# Fitting a minibinder to the Klausavirus head-to-tail adaptor

The surface this binder covers on the Klausavirus head-to-tail adaptor is a helical face of nonpolar side chains and arginines, bordered by loops carrying aromatic rings and by part of a strand.

Target sequence: MTTVWSWLVLARVSRLVRDIRTGEGTDDAHRGYEGMRLAVAEAISHACAPDGLNWPREDAKLLAVLERDGHSIPVDSAPYGSVVETTSGRLGMVTNGGLIESNGDALSVVPREPGRWVRAWLIPGVSYFGKATT

Starting binder, 88 residues: SSLEEEIQKAREEIGNLIINYLLNDSDEEEEEIVEKILKISKKVIKKHGLDKLPQEFEEIREEFLESEDLTLEDVVEKMISKIEEANQ

Here is the predicted structure of the unmutated complex.
């Protein structure tokens, strides 16, 4: 079974966040980022693909996979690199200081607000470690 | 604490270092981050007597410095892979 460490998935998503924010990266990277600006699932799919984990690129489809196959966890226990559904119905990835989310224009870290995280999952095939920092 | 436990702690420390660098506006250059990664990794291998790995880590560092295509995450994966190979 193929596995990947959560820190690596989060680092790859974080690099996309940085590249989108700064406008840096190759022309190939720029051409590939449009979907990732719109959906965190696309960024997760991109981050997991080198390790053979083929996730849906659309948030609704990724959510369905997580509901079926993901390890549901309490939101207050969500570790770095896990996935959260917010009150808006959108997905984000847990990181230091909050949640990586799309605002329709960019991926960015949104600080956690009380009551905003409604469900959380560990991603199948990803190995998690460390404490959640909520 | 076993080698596996020390590798896990190093992964967490290195992961946080990289993630904070990527998500925050940092004045540091990537070369400086690689040096911090090497320092953390060398502590693990020194504690467990893996004498050949320092040379392999320096080769990875040189590859990173000479290549435009390697990322910090690539460097870490290469180092962890070498540690895991040596532990087999």
């Amino acid at each position: 079974m193929t596995t990947v460490w959560s820190w690596l998935v989060l680092a790859r998503v974080s690099r996309l966040v940085r590249d989108i924010r700064t406008g840096e990266g190759t022309d190939d990277a720029h051409r590939g980022y449009e979907g990732m600006r719109l959906a965190v699932a696309e960024a997760i799919s991109h981050a997991c693909a080198p390790d053979g984990l083929n996730w849906p690129r659309e948030d609704a489809k990724l959510l369905a996979v997580l509901e079926r196959d993901g390890h549901s966890i309490p939101v207050d226990s969500a570790p770095y690199g896990s996935v959260v559904e917010t009150t808006s119905g959108r997905l984000g990835m847990v990181t230091n200081g909050g949640l990586i989310e799309s605002n329709g224009d960019a991926l960015s870290v949104v600080p956690r607000e009380p009551g905003r995280w409604v469900r959380a999952w560990l991603i199948p095939g990803v190995s998690y470690f460390g404490k959640a920092t909520t | 604490s076993s080698l596996e436990e020390e590798i896990q702690k190093a992964r967490e420390e290195i992961g946080n270092l990289i993630i904070n660098y990527l998500l925050n506006d940092s004045d540091e250059e990537e070369e400086e981050i690689v040096e911090k990664i090497l320092k953390i990794s060398k502590k693990v291998i020194k504690k467990h007597g893996l004498d050949k790995l320092p040379q392999e880590f320096e080769e990875i560092r040189e590859e990173f410095l000479e290549s435009e295509d390697l990322t910090l995450e690539d460097v870490v994966e290469k180092m962890i892979s070498k540690i895991e190979e040596a532990n087999q």

The binder's helix 1 runs from target W5 and F129, past A11 and S14, to V17 and V109. Binder D25 forms a salt bridge with target R21, while binder E30 and E73 pair with target R15.

All structures and effects on binding here are computed predictions, presumably reasonable but not measured. Each mutant is built on, and compared with, the best design so far, called the reference.

## 1. T71P/E73Q

What does T71P/E73Q do, with a proline in a loop and an amide in helix 4?

Result: The mutant is far inferior by the score and is dropped. In the reference, binder T71 rests against target R15 and binder E73 pairs with its charge. The mutant cannot be placed reliably; a lost salt bridge or a stiffened loop could be responsible.

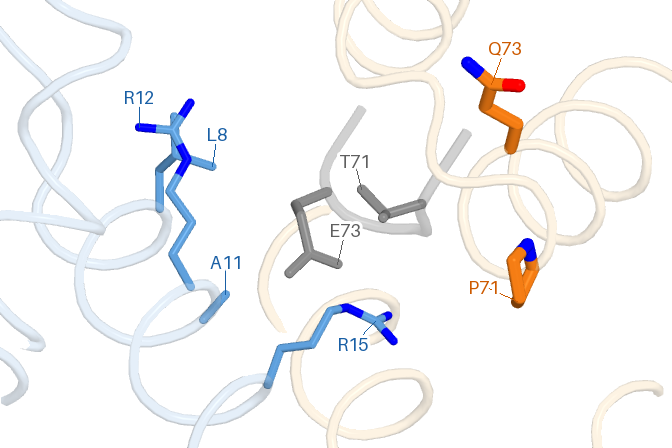
T71P/E73Q overlaid on the earlier pose, with old side chains gray, new ones orange, and target L8, A11, R12 and R15 blue. Only one of the repeated predictions is pictured each time, with dashes for its possible hydrogen bonds; the text follows the consensus of the predictions, so the two can differ.

## 2. N16Q

Does lengthening an amide in helix 1, N16Q, matter?

Result: By the score it is about level, so the reference stays. Glutamine leans on target Y80, which asparagine only grazes, but other contacts shift, including the loss of binder N20's hydrogen bond to target N96.

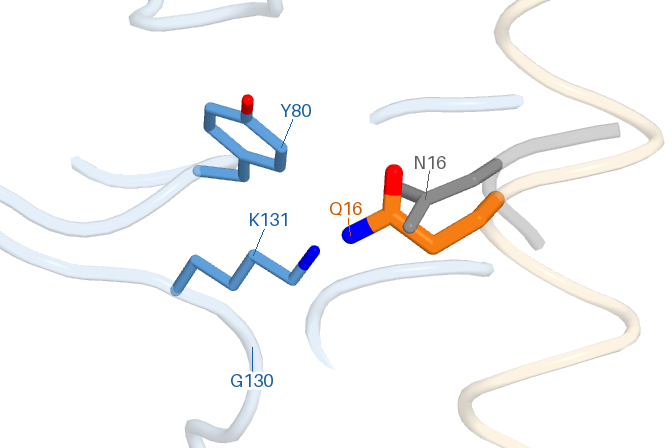
N16Q beside target Y80, G130 and K131.

## 3. I33V

And trimming one carbon from helix 2 with I33V?

Result: The score hardly moves, and I33 stays. Neither side chain has a lasting contact with the target.

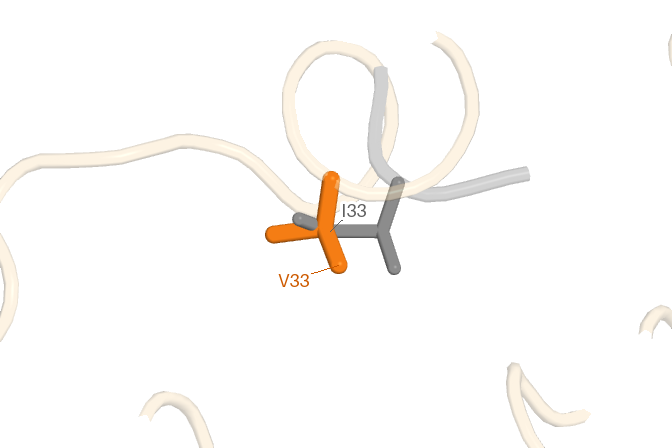
I33V, with no target residue close enough to draw.

## 4. G15R/D25T

How does G15R/D25T fare, adding a positive charge to helix 1 and removing a loop acid?

Result: It is far inferior by the score and is discarded. Binder G15 lies near target W7, and binder D25 pairs with target R21. With no dependable pose for the mutant, crowding by arginine and loss of that pair are only possible explanations.

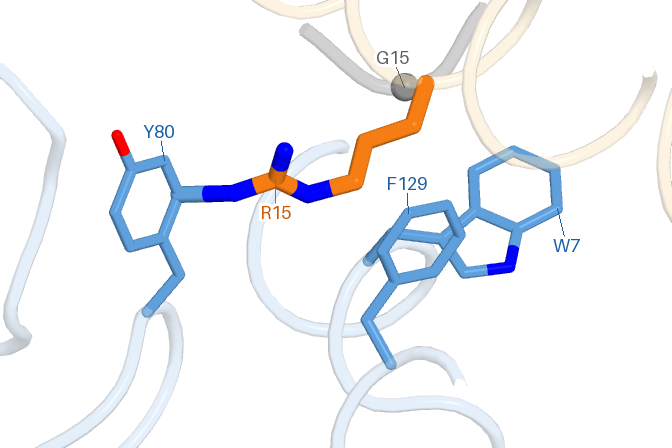
G15R near target W7, Y80 and F129.

## 5. Q8M/L23F

What follows from Q8M/L23F, toward opposite ends of helix 1?

Result: The score rates it far inferior, and the reference stands. Binder Q8 touches target F129, while binder L23 nestles among target S14, V17, T95 and V109. Phenylalanine may overfill that hollow, but the mutant's placement is uncertain and neither mutation is tested alone.

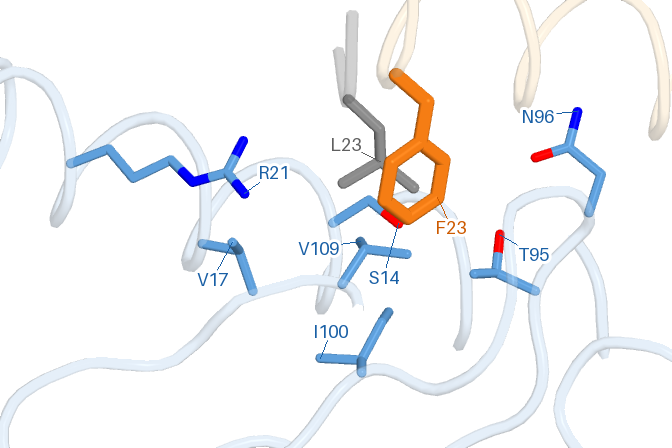
L23F among target S14, V17, T95 and V109.

## 6. R11V/I18L

What about R11V/I18L, two aliphatic replacements in helix 1?

Result: Superior by the score, this mutant becomes the reference. Valine keeps arginine's contact with target F129 but loses W5, and leucine settles against target W7 and A11, which isoleucine only brushes. Binder E77 also gains a salt bridge to target R12. Closer nonpolar packing plausibly helps, though the credit cannot be divided.

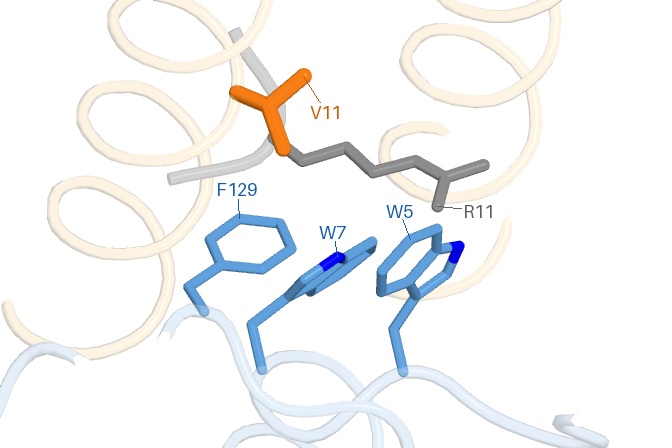
R11V beside target W5, W7 and F129.

## 7. L22Y

How does an aromatic ring late in helix 1, L22Y, compare?

Result: It is superior by the score and is carried forward. Tyrosine retains leucine's contacts with target A11, S14 and R15 and adds R18. A flat ring suits packing along arginines, which may outweigh the contacts that neighbouring binder residues lose.

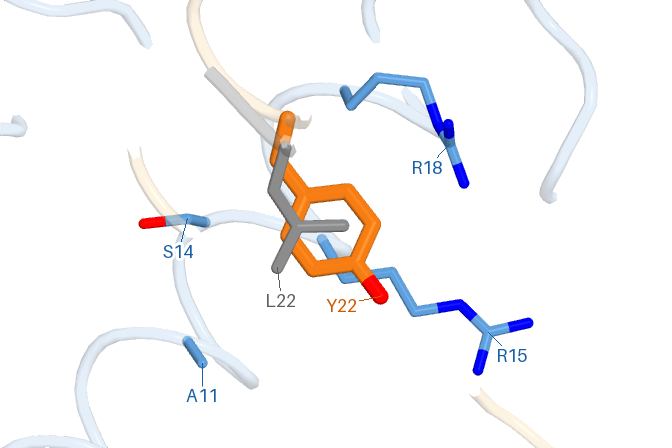
L22Y against target A11, S14, R15 and R18.

## 8. Q8S/E12S

What happens when Q8S/E12S shortens two helix 1 side chains?

Result: The score is essentially unchanged, and neither mutation is kept. Both original residues lie against target F129, with binder E12 also reaching target W7 and G130. The serines merely skim F129, suggesting that those contacts contribute little.

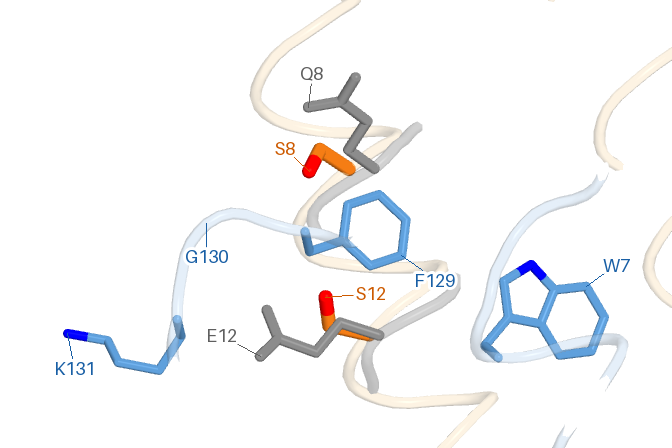
Q8S/E12S near target W7, F129 and G130.

## 9. V11R/Y22L/M79F

Where does V11R/Y22L/M79F land, restoring two starting residues in helix 1 and adding a ring to helix 4?

Result: It proves inferior by the score and is set aside. Arginine keeps only target W5, whereas valine by now touches W5, W7 and F129. Leucine gives up target R18, and binder F79 makes no steady contact. This fits a preference for V11 and Y22 without isolating either.

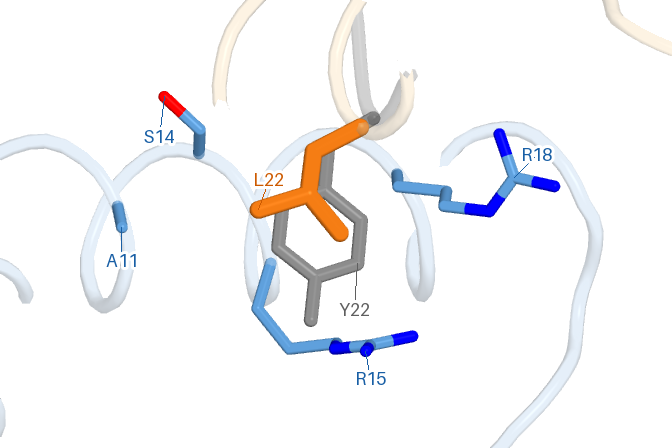
Y22L against target A11, S14, R15 and R18.

## 10. Q8F/L18A

What if Q8F/L18A enlarges one helix 1 side chain and shrinks another?

Result: By the score the pair is inferior, so the reference holds. Phenylalanine adds target G130 to the F129 contact, but alanine loses leucine's contact with target A11, and binder V11 slips off target F129. The lost packing may outweigh the gain.

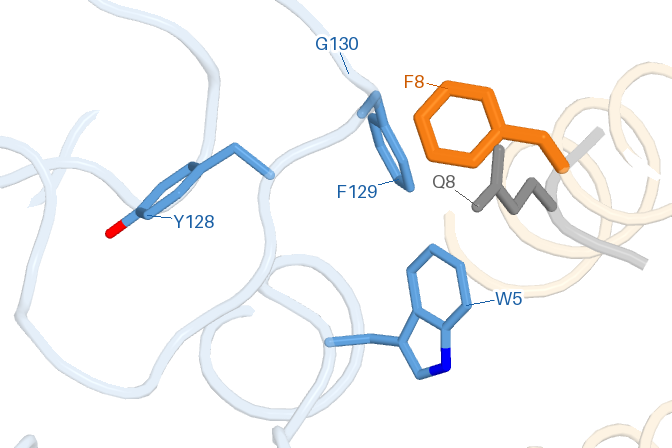
Q8F beside target W5, Y128, F129 and G130.

## 11. N16I/E73Y

How do less polar residues in helices 1 and 4, N16I/E73Y, perform?

Result: They are far inferior by the score and are not retained. Isoleucine packs against target W7, and tyrosine against target L8, A11 and R12. However, two salt bridges vanish: binder E73 to target R15, and binder E77 to target R12. Added packing apparently cannot replace charge pairing here.

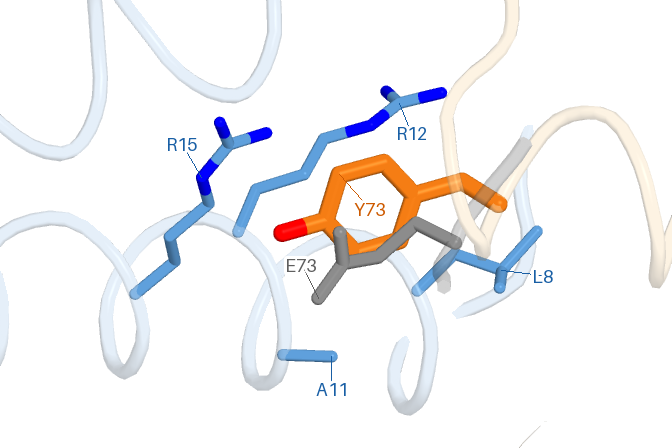
E73Y among target L8, A11, R12 and R15.

## 12. E12K/N16Q

What does E12K/N16Q bring, reversing a charge and lengthening an amide in helix 1?

Result: This mutant is superior by the score and takes over as the reference. Lysine keeps glutamate's contact with target W7 while releasing F129 and G130, and glutamine now also rests on W7. N16Q alone is neutral in an earlier background, so the gain may come from lysine or from the combination.

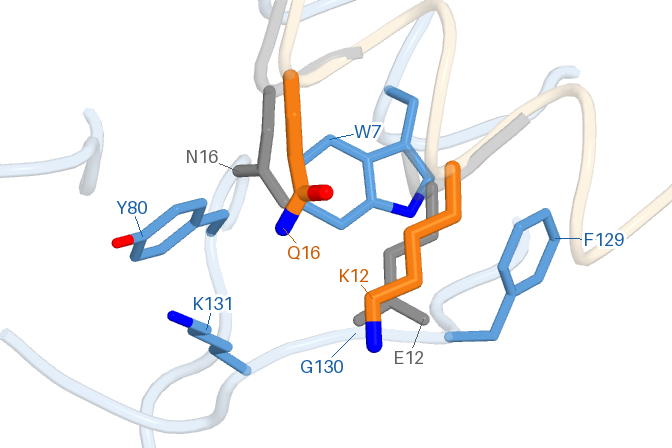
E12K/N16Q near target W7, Y80, F129 and G130.

## 13. N24F/I45A/D51S

Does N24F/I45A/D51S, at two loop positions and one in helix 2, shift anything?

Result: It roughly ties by the score and is left behind. Phenylalanine just brushes target N96, and the other two positions stay off the interface.

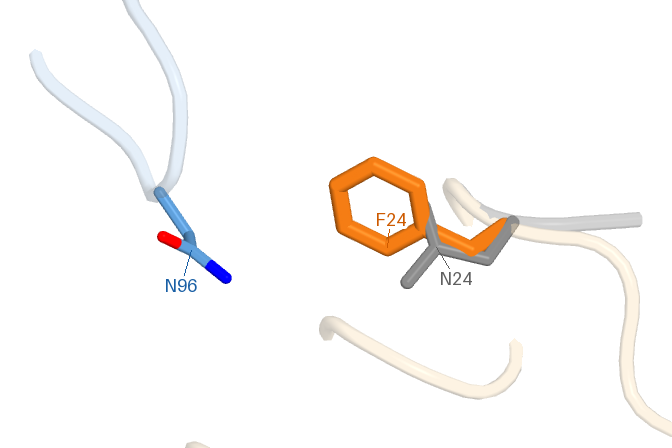
N24F beside target N96.

## 14. E31K/I45A/E66N

And E31K/I45A/E66N, in helices 2 and 3?

Result: The score ranks it superior, and all three mutations enter the reference. None of these positions steadily touches the target before or after, so contacts do not explain the gain.

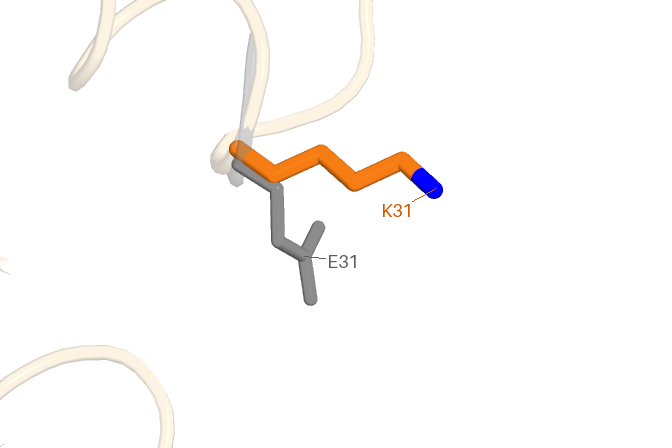
E31K, with no target residue close enough to draw.

## 15. E30D

What comes of shortening a helix 2 acid with E30D?

Result: The two designs are comparable by the score, and E30 stays. Aspartate forms a salt bridge with target R18, which glutamate scarcely reaches. An extra charge pair evidently need not improve predicted binding.

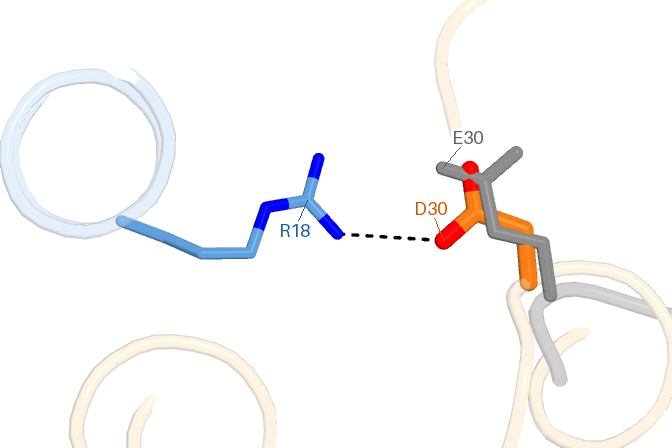
E30D beside target R18.

## 16. N20D/E77D

How does N20D/E77D do, placing aspartates in helices 1 and 4?

Result: It is inferior by the score, leaving the reference in place. Binder position 20 only grazes target N96 either way. Binder E77 pairs with target R12, despite the like charge of target D51 nearby, and D77 loses that bridge, perhaps for lack of reach.

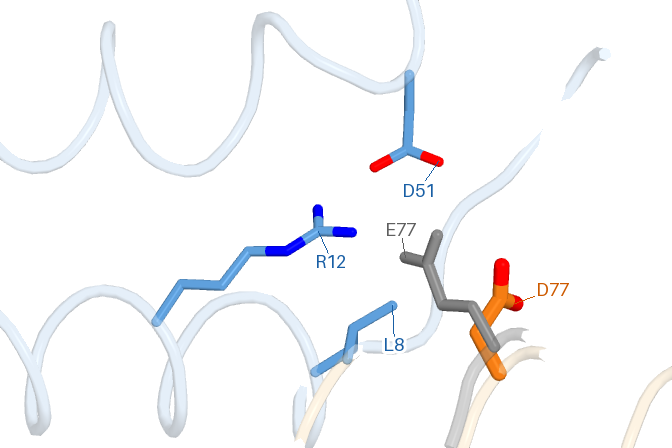
E77D near target L8, R12 and D51.

## What this target wants

The best design is mutant 14, far superior to the start by the score, with a confidently predicted interface. It carries R11V/E12K/N16Q/I18L/L22Y/E31K/I45A/E66N.

Final sequence: SSLEEEIQKAVKEIGQLLINYYLNDSDEEEKEIVEKILKISKKVAKKHGLDKLPQEFEEIREEFLNSEDLTLEDVVEKMISKIEEANQ

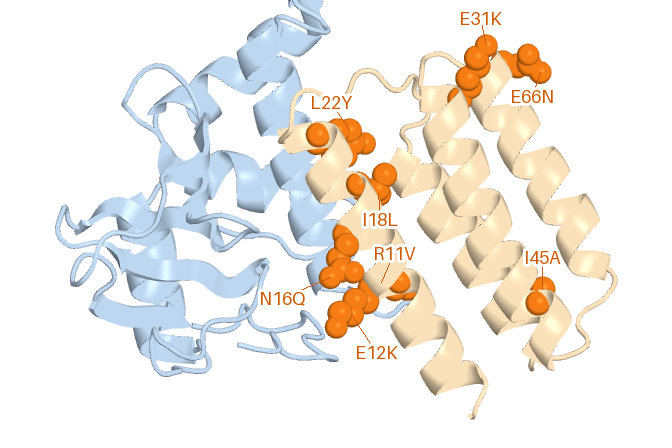
The final complex, with the target pale blue, the binder pale orange, and side chains that differ from the start as orange spheres.

The predictions favor a largely nonpolar face on binder helix 1: V11 against target W5, W7 and F129, L18 against target A11, I19 against target W7 and L10, and L23 in the hollow by target V17 and V109. They also favor tyrosine at binder position 22, along target R15 and R18, and the long side chains of binder K12 and Q16 beside target W7.

Around this core, they favor acids facing the target's arginines: binder D25, E73 and E77 for target R21, R15 and R12, respectively. They argue against removing or shortening those acids, adding bulk at binder positions 15 or 23, and shrinking position 18, although each of these warnings rests on mutants with more than one mutation.